# Fitting a nanobody to the strands of a Kocuria SRPBCC protein

The site on this SRPBCC family protein from Kocuria posed a problem of mixed chemistry. Its strands displayed tryptophan and leucines beside arginines and glutamates, so a binder had to cover greasy surface without stranding the neighbouring charges.

Target sequence: MDMTVTRTGPARPADVWAHYEQLDLWSTWAPHLTRVRSDVRTLRPGAEGTVTAVGLIPVPFWVLTVQPSLWRWSWRVRLGPVALLLEHDVAPAAGGGCRAGITVHGPAPVLLAYRPLMSWALRRLVRVTTPG

Starting nanobody: QVQLQESGGGLVQAGGSLRLSCAASGSISSIDFAGWYRQAPGKEREFVAAITSGGYAIYADSVKGRFTISRDNAKNTVYLQMNSLKPEDTAVYYCAVDLLGSLRVSYWGQGTQVTVSS

The predicted pose of the binder on its target:
């Protein structure tokens, strides 16, 4: 199953991208992700690590594509026996601000259960400010 | 101990084809997720293609329509068919896999050279 979630908001597209690119910033807009450990601090193809979900669940990840000039990137996360492929995109919105999207490939029950958390994280992401 | 055996690289003229293979051995676990990355001298490593256990494939824009990733679960092997090769495809190609039940996030091959002459 493939599922797409999008949100628009007032953040500048470049600031949204910076919040994807800097792994240390993930917990500031995705509050269900409480810790990120990685072999890199900046998003790169082939980077790997672990995010901790809801303070308890380790979720290994593996970065696939990173296209900074297009504001697109993709990665794989593993939740026990389940793997999700996530593709992220950022674009300017008509009338100002940004549009951020996530397309996820995975088992339908997992995607439907995860959809509210993705929507919540995206609503926060499209309101971010310039990293300080 | 898990080992990845990469093969199929070499020298080819532009417009030609190569098929890369990546076989996992020394493990009782199946390949869960596999991918190919490449790195040319003086450049950052870039993603080429990946495939899930169910056969869902994803490609970098630069190779879509020319490269096909596939897998043979019985042989615990992943393939990259590279058609319509261009000089800019010249790089060392690395296989990377995630094995079910593994203690590591990924295992990486040592790389195989692909050289495309004009």
């Amino acid at each position: 199953m493939d599922m797409t979630v999008t949100r628009t908001g007032p953040a500048r597209p470049a600031d949204v991208w910076a919040h994807y690119e800097q792994l240390d910033l993930w917990s500031t807009w995705a509050p269900h992700l409480t810790r990120v450990r990685s072999d890199v601090r900046t998003l790169r193809p082939g980077a790997e690590g672990t995010v901790t979900a809801v303070g308890l669940i380790p979720v290994p990840f593996w970065v696939l594509t990173v296209q900074p000039s297009l504001w697109r990137w993709s990665w794989r996360v593993r939740l026990g026996p389940v793997a999700l492929l996530l593709e992220h995109d950022v674009a300017p919105a008509a009338g100002g601000g940004c549009r951020a999207g996530i397309t996820v490939h995975g088992p339908a029950p997992v995607l439907l259960a995860y959809r509210p958390l993705m929507s919540w994280a995206l609503r926060r992401l499209v309101r971010v400010t310039t990293p300080g | 101990q898990v080992q990845l055996q990469e093969s199929g690289g070499g020298l080819v003229q532009a417009g030609g084809s190569l098929r890369l293979s990546c076989a996992a051995s020394g493990s009782i676990s199946s390949i869960d997720f596999a991918g190919w990355y490449r790195q040319a001298p003086g450049k950052e490593r870039e993603f080429v293609a990946a495939i899930t256990s169910g056969g869902y494939a994803i490609y970098a824009d630069s190779v879509k329509g020319r490269f096909t990733i596939s897998r043979d679960n019985a042989k615990n092997t992943v393939y990259l068919q590279m058609n319509s090769l261009k000089p800019e495809d010249t790089a060392v190609y690395y296989c990377a896999v995630d094995l079910l039940g593994s203690l590591r996030v990924s295992y990486w091959g040592q790389g195989t050279q692909v050289t495309v002459s004009s």

All structures and binding changes here came from computation, and none was checked by experiment. Residues are numbered sequentially along each chain, not by an antibody scheme.

At the start, the binder's Phe33, Tyr37, Ala96, Asp98 and Ser106 surrounded the target's Trp62, while Asp32 and Asp98 met the target's arginines. Each mutant was made from, and compared with, the best design so far, called the baseline.

## I58Y and D98E

The mutant carrying I58Y and D98E was predicted to bind better. In the binder's CDR2, Ile58 had only grazed the target's Leu64. Tyr58 lay against Leu64, Ser74, Leu85 and Glu87 and hydrogen-bonded to Ser74, suiting a partly greasy, partly polar patch. In CDR3, Glu98 kept the aspartate's contact with target Trp62 and its salt bridges to Arg76 and Arg78. The tyrosine seemed the likelier source of the gain, though neither swap was made alone. Both entered the baseline.

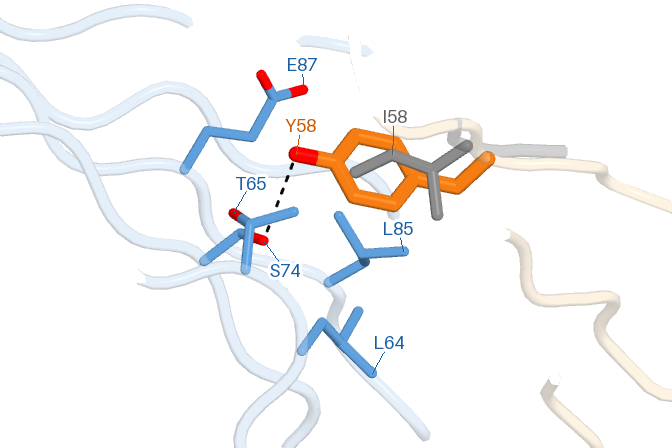
I58Y, with the old side chain in gray, the new one in orange, and target Leu64, Ser74, Leu85 and Glu87 in blue. Here and below, any dashes link polar atoms that lie close in one sampled model; the text goes by what most predictions agree on, which may be fewer bonds.

## Y58N

With Y58N, predicted binding was far worse, and the complex could not be modelled reliably. Asparagine can form hydrogen bonds, but it probably lacked the reach and ring surface to span the target's Leu64 and Leu85. Tyr58 stayed.

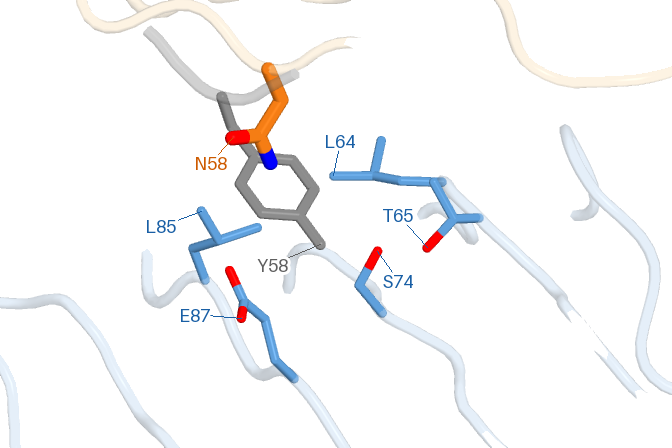
Y58N beside target Leu64, Ser74, Leu85 and Glu87.

## S106F

The CDR3 swap S106F was predicted to bind far worse. The binder's Ser106 had hydrogen-bonded to target Glu48 while resting against Trp62, and no dependable placement emerged for the mutant. Phenylalanine removed the hydroxyl and added a rigid ring, either of which could have mattered. The serine was kept.

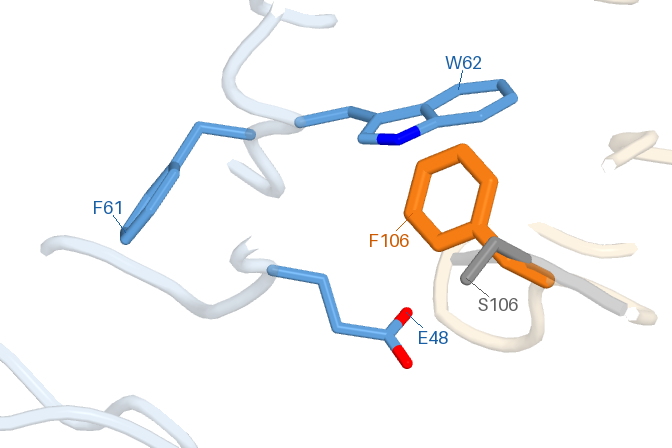
S106F near target Glu48, Phe61 and Trp62.

## V105I

V105I, also in CDR3, gave a mutant predicted to bind better. The binder's Val105 had touched only target Glu48, whereas isoleucine also reached Gly49 and Pro60. Binder Glu98 additionally settled against target Arg76. The extra carbon plausibly covered more nonpolar surface while preserving valine's branched shape. Ile105 joined the baseline.

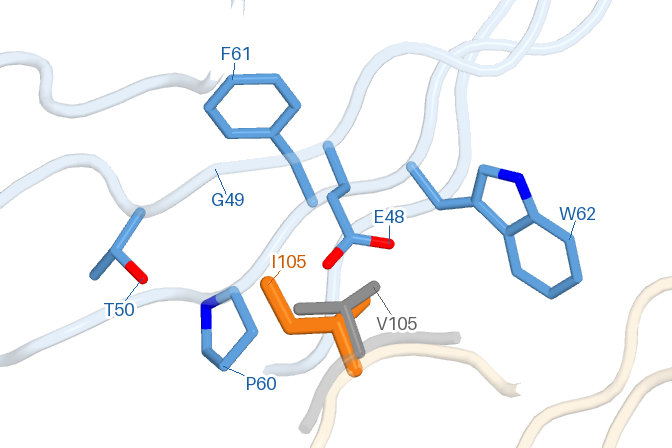
V105I with target Glu48, Gly49 and Pro60.

## Y58I and I105F

Combining Y58I with I105F led to far worse predicted binding. The binder's Ile58 retained only target Glu87. Phe105 left Glu48 and Gly49 and stretched from Pro60 across Phe61, Trp62, Arg76 and Arg78. Binder Tyr56 gained contacts, but Tyr37 lost its hold on target Pro45 and the Val63 backbone, and Glu98 left Trp62. The new ring may have disturbed its neighbours, although the loss of Tyr58 could also explain the result. Neither swap was kept.

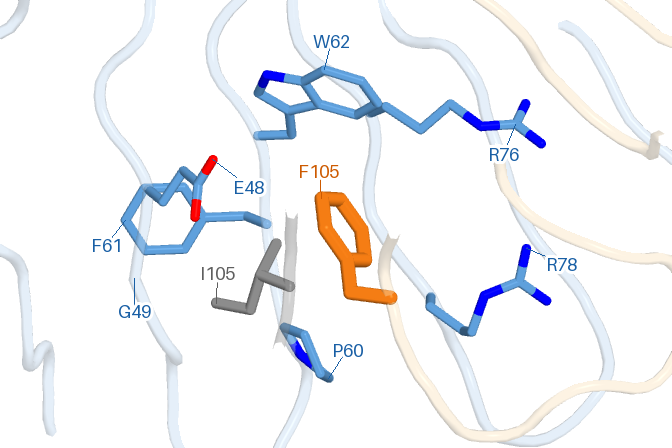
I105F among target Glu48, Pro60, Phe61, Trp62, Arg76 and Arg78.

## D32T, F33L, Y56S and I105R

Together, D32T, F33L, Y56S and I105R were predicted to bind far worse, and the binder's position became uncertain. The swaps removed Asp32's charge opposite target Arg76 and Arg78, stripped the rings that met Trp62 and His105, and put a charge near Pro60. No single cause could be separated, and the baseline stood.

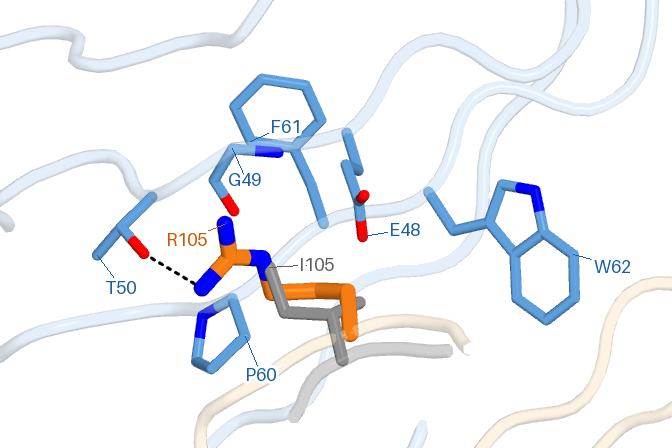
I105R near target Glu48, Gly49 and Pro60.

## Y58H

For Y58H, the prediction was far worse binding. The binder's His58 preserved the hydrogen bond to target Ser74 and the contact with Glu87, but lost Leu64 and Leu85. Binder Tyr56 picked up Leu85 without rescuing the mutant. The hydrogen bond alone therefore seemed insufficient, pointing to the value of tyrosine's larger, less polar ring. Tyr58 remained.

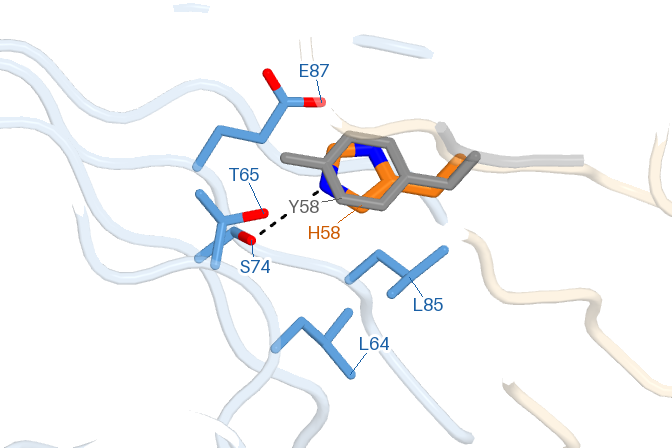
Y58H facing target Leu64, Ser74, Leu85 and Glu87.

## D32Y and S106L

The pair D32Y and S106L was predicted to bind worse. In the binder's CDR1, Tyr32 traded salt bridges for packing against target Arg76, Arg78 and Ala83, plus a hydrogen bond to the Pro81 backbone. Leu106 touched Glu48 and Trp62 but bonded to Glu48 only through backbone, so the position could accommodate some bulk. Binder Phe33 lost target Leu64, and Glu98 shifted its packing from Trp62 and Arg76 to Arg78. Added surface apparently did not repay the lost interactions, and both swaps were dropped.

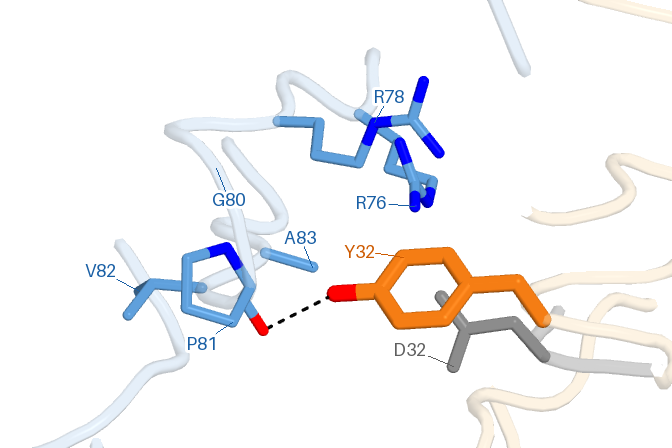
D32Y beside target Arg76, Arg78, Pro81 and Ala83.

## F33L and Y58V

Predicted binding was worse with F33L and Y58V. The binder's Leu33 met the same target residues as phenylalanine had: Trp62, Leu64 and Arg76. Val58 held only Leu85, while Ile105 moved from target Gly49 toward Phe61 and Trp62. The shrunken contact at position 58 was the more visible loss, but the swaps were not separated. The baseline was unchanged.

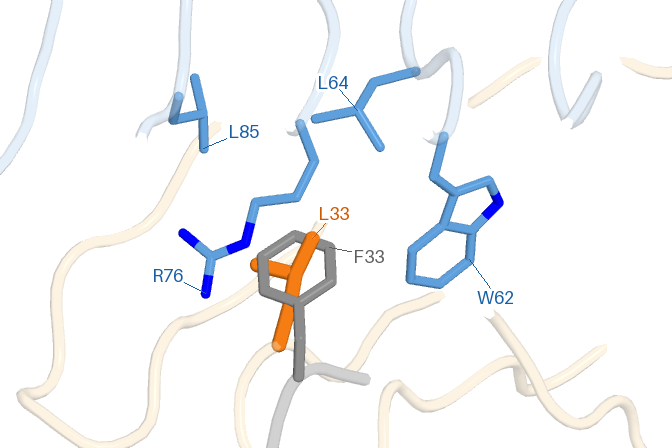
F33L against target Trp62, Leu64 and Arg76.

## F33Y

The F33Y mutant was predicted to bind far worse and yielded no trustworthy arrangement. Only a hydroxyl had been added to the binder's ring, which had nestled among target Trp62, Leu64 and Arg76. That space may have been too tight or too nonpolar for it. Phe33 was retained.

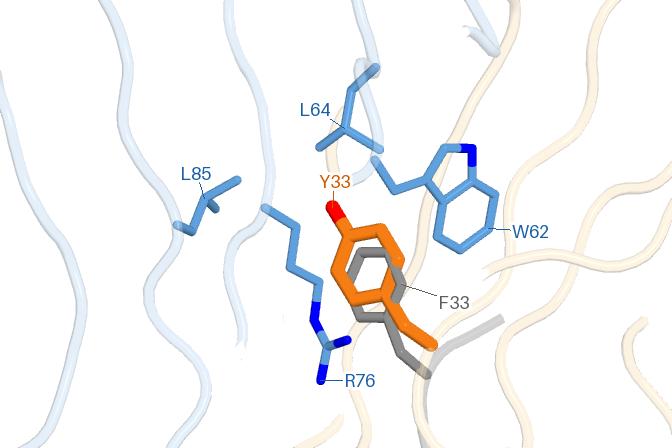
F33Y among target Trp62, Leu64, Arg76 and Leu85.

## Y56D and Y58T

Y56D with Y58T produced far worse predicted binding, with no reliable model of the complex. The binder's CDR2 gave up both the ring against target His105 and the ring spanning Leu64 and Leu85. Short polar side chains probably left this surface uncovered, and the aspartate may have been repelled by target Glu87. Both swaps were discarded.

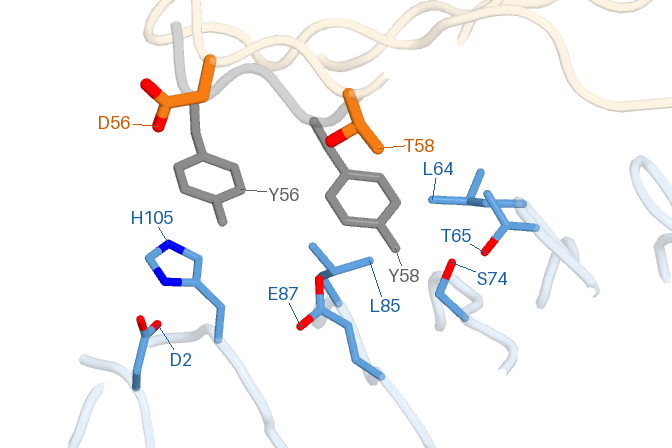
Y56D and Y58T near target Leu64, Ser74, Leu85, Glu87 and His105.

## E98Q and I105L

A mutant bearing E98Q and I105L was predicted to bind far worse. The binder's Gln98 still touched target Trp62, but its salt bridges to Arg76 and Arg78 gave way to a neutral hydrogen bond with Arg76. Leu105 kept isoleucine's partners. Elsewhere in the binder, Ser106 lost target Trp62 and Tyr56 gained Leu85. The missing charge was the leading suspect, though leucine's shape could have contributed. Neither swap was carried forward.

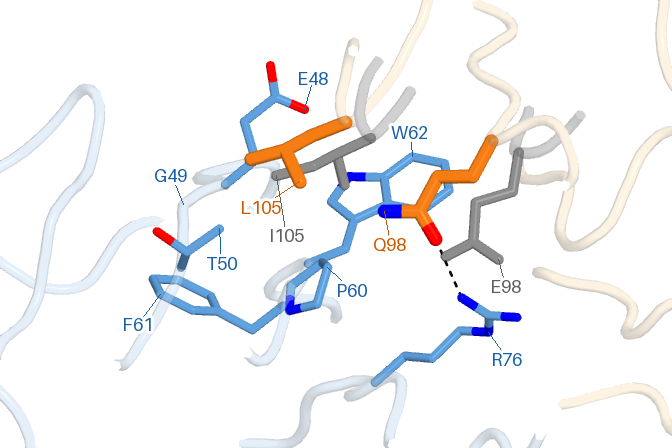
E98Q and I105L with target Glu48, Gly49, Pro60, Trp62 and Arg76.

## G35A, Y56F, A57T and L103R

With G35A, Y56F, A57T and L103R, the nanobody was predicted to bind better. The binder's Ala35 reached target Trp62, which glycine had not steadily touched, and Phe56 kept the contact with His105 without a hydroxyl. Positions 57 and 103 made no lasting target contact before or after. Binder Glu98 lost its packing against target Arg76 but kept its salt bridges. The new methyl beside Trp62 offered a plausible explanation, yet no swap could be credited individually. All four entered the baseline.

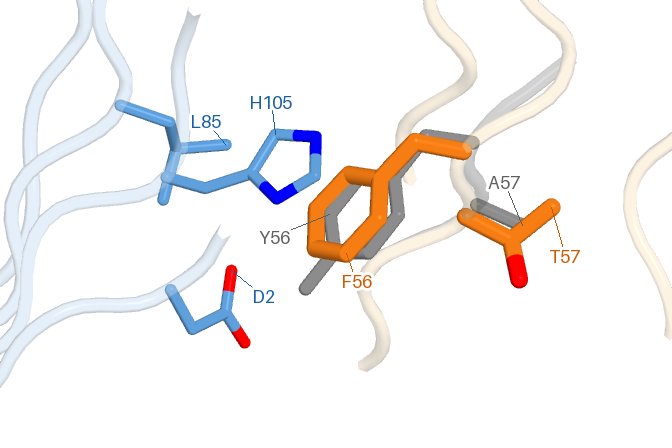
Y56F and A57T near target Asp2, Leu85 and His105.

## D32S, F33W, F56A and A96S

The combination of D32S, F33W, F56A and A96S was predicted to bind far worse, leaving the binding geometry unresolved. The binder lost an acid facing target Arg76 and Arg78 and the ring facing His105, while gaining bulk and a hydroxyl around Trp62. Any of these could have been responsible, and none was kept.

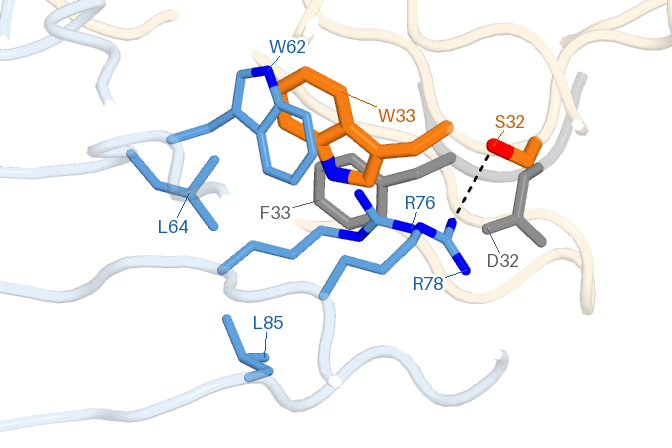
F33W and D32S beside target Trp62, Leu64, Arg76 and Arg78.

## E98M

On its own, E98M made predicted binding far worse. The binder's Met98 touched target Trp62 but could not form glutamate's salt bridges to Arg76 and Arg78. Together with the glutamine mutant, this suggested that the position needed negative charge more than side-chain length. Glu98 stayed.

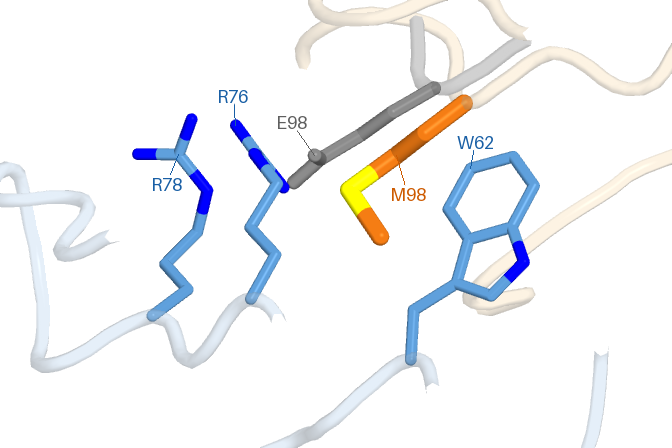
E98M facing target Trp62, Arg76 and Arg78.

## What the target wanted from a binder

The best design carried G35A, Y56F, A57T, I58Y, D98E, L103R and V105I. It was predicted to bind far better than the starting nanobody, with a confidently modelled interface.

Final nanobody: QVQLQESGGGLVQAGGSLRLSCAASGSISSIDFAAWYRQAPGKEREFVAAITSGGFTYYADSVKGRFTISRDNAKNTVYLQMNSLKPEDTAVYYCAVELLGSRRISYWGQGTQVTVSS

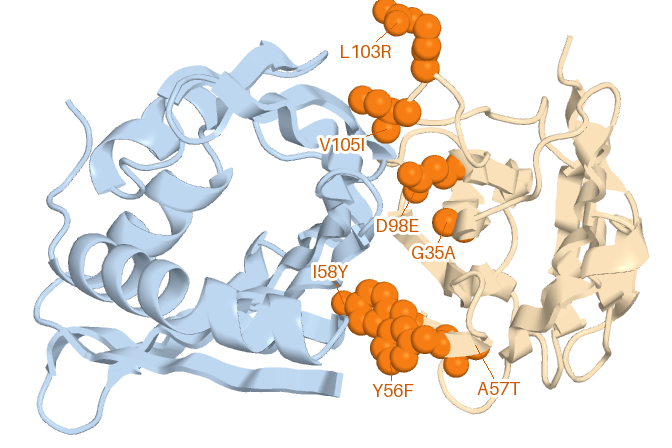
The final complex, with the target in pale blue, the binder in pale orange and the side chains that differ from the start as orange spheres.

The predictions favored a close, mostly nonpolar fit around target Trp62, supplied by the binder's Phe33, Ala35, Tyr37 and Ala96. They favored an acid at binder position 98, and less conclusively at 32, facing target Arg76 and Arg78. Position 58 did best with tyrosine, which covered the target's leucines and bonded to Ser74. Position 105 did best with isoleucine beside target Pro60, and 106 with a small serine bonded to Glu48. Every improved design also kept a ring at binder position 56, near target His105.

The predictions argued against neutralizing binder position 98, shrinking Tyr58, adding a hydroxyl to Phe33 or placing phenylalanine at 106. Extra contacts did not help in mutants that also gave up salt bridges or the coverage provided by Tyr58.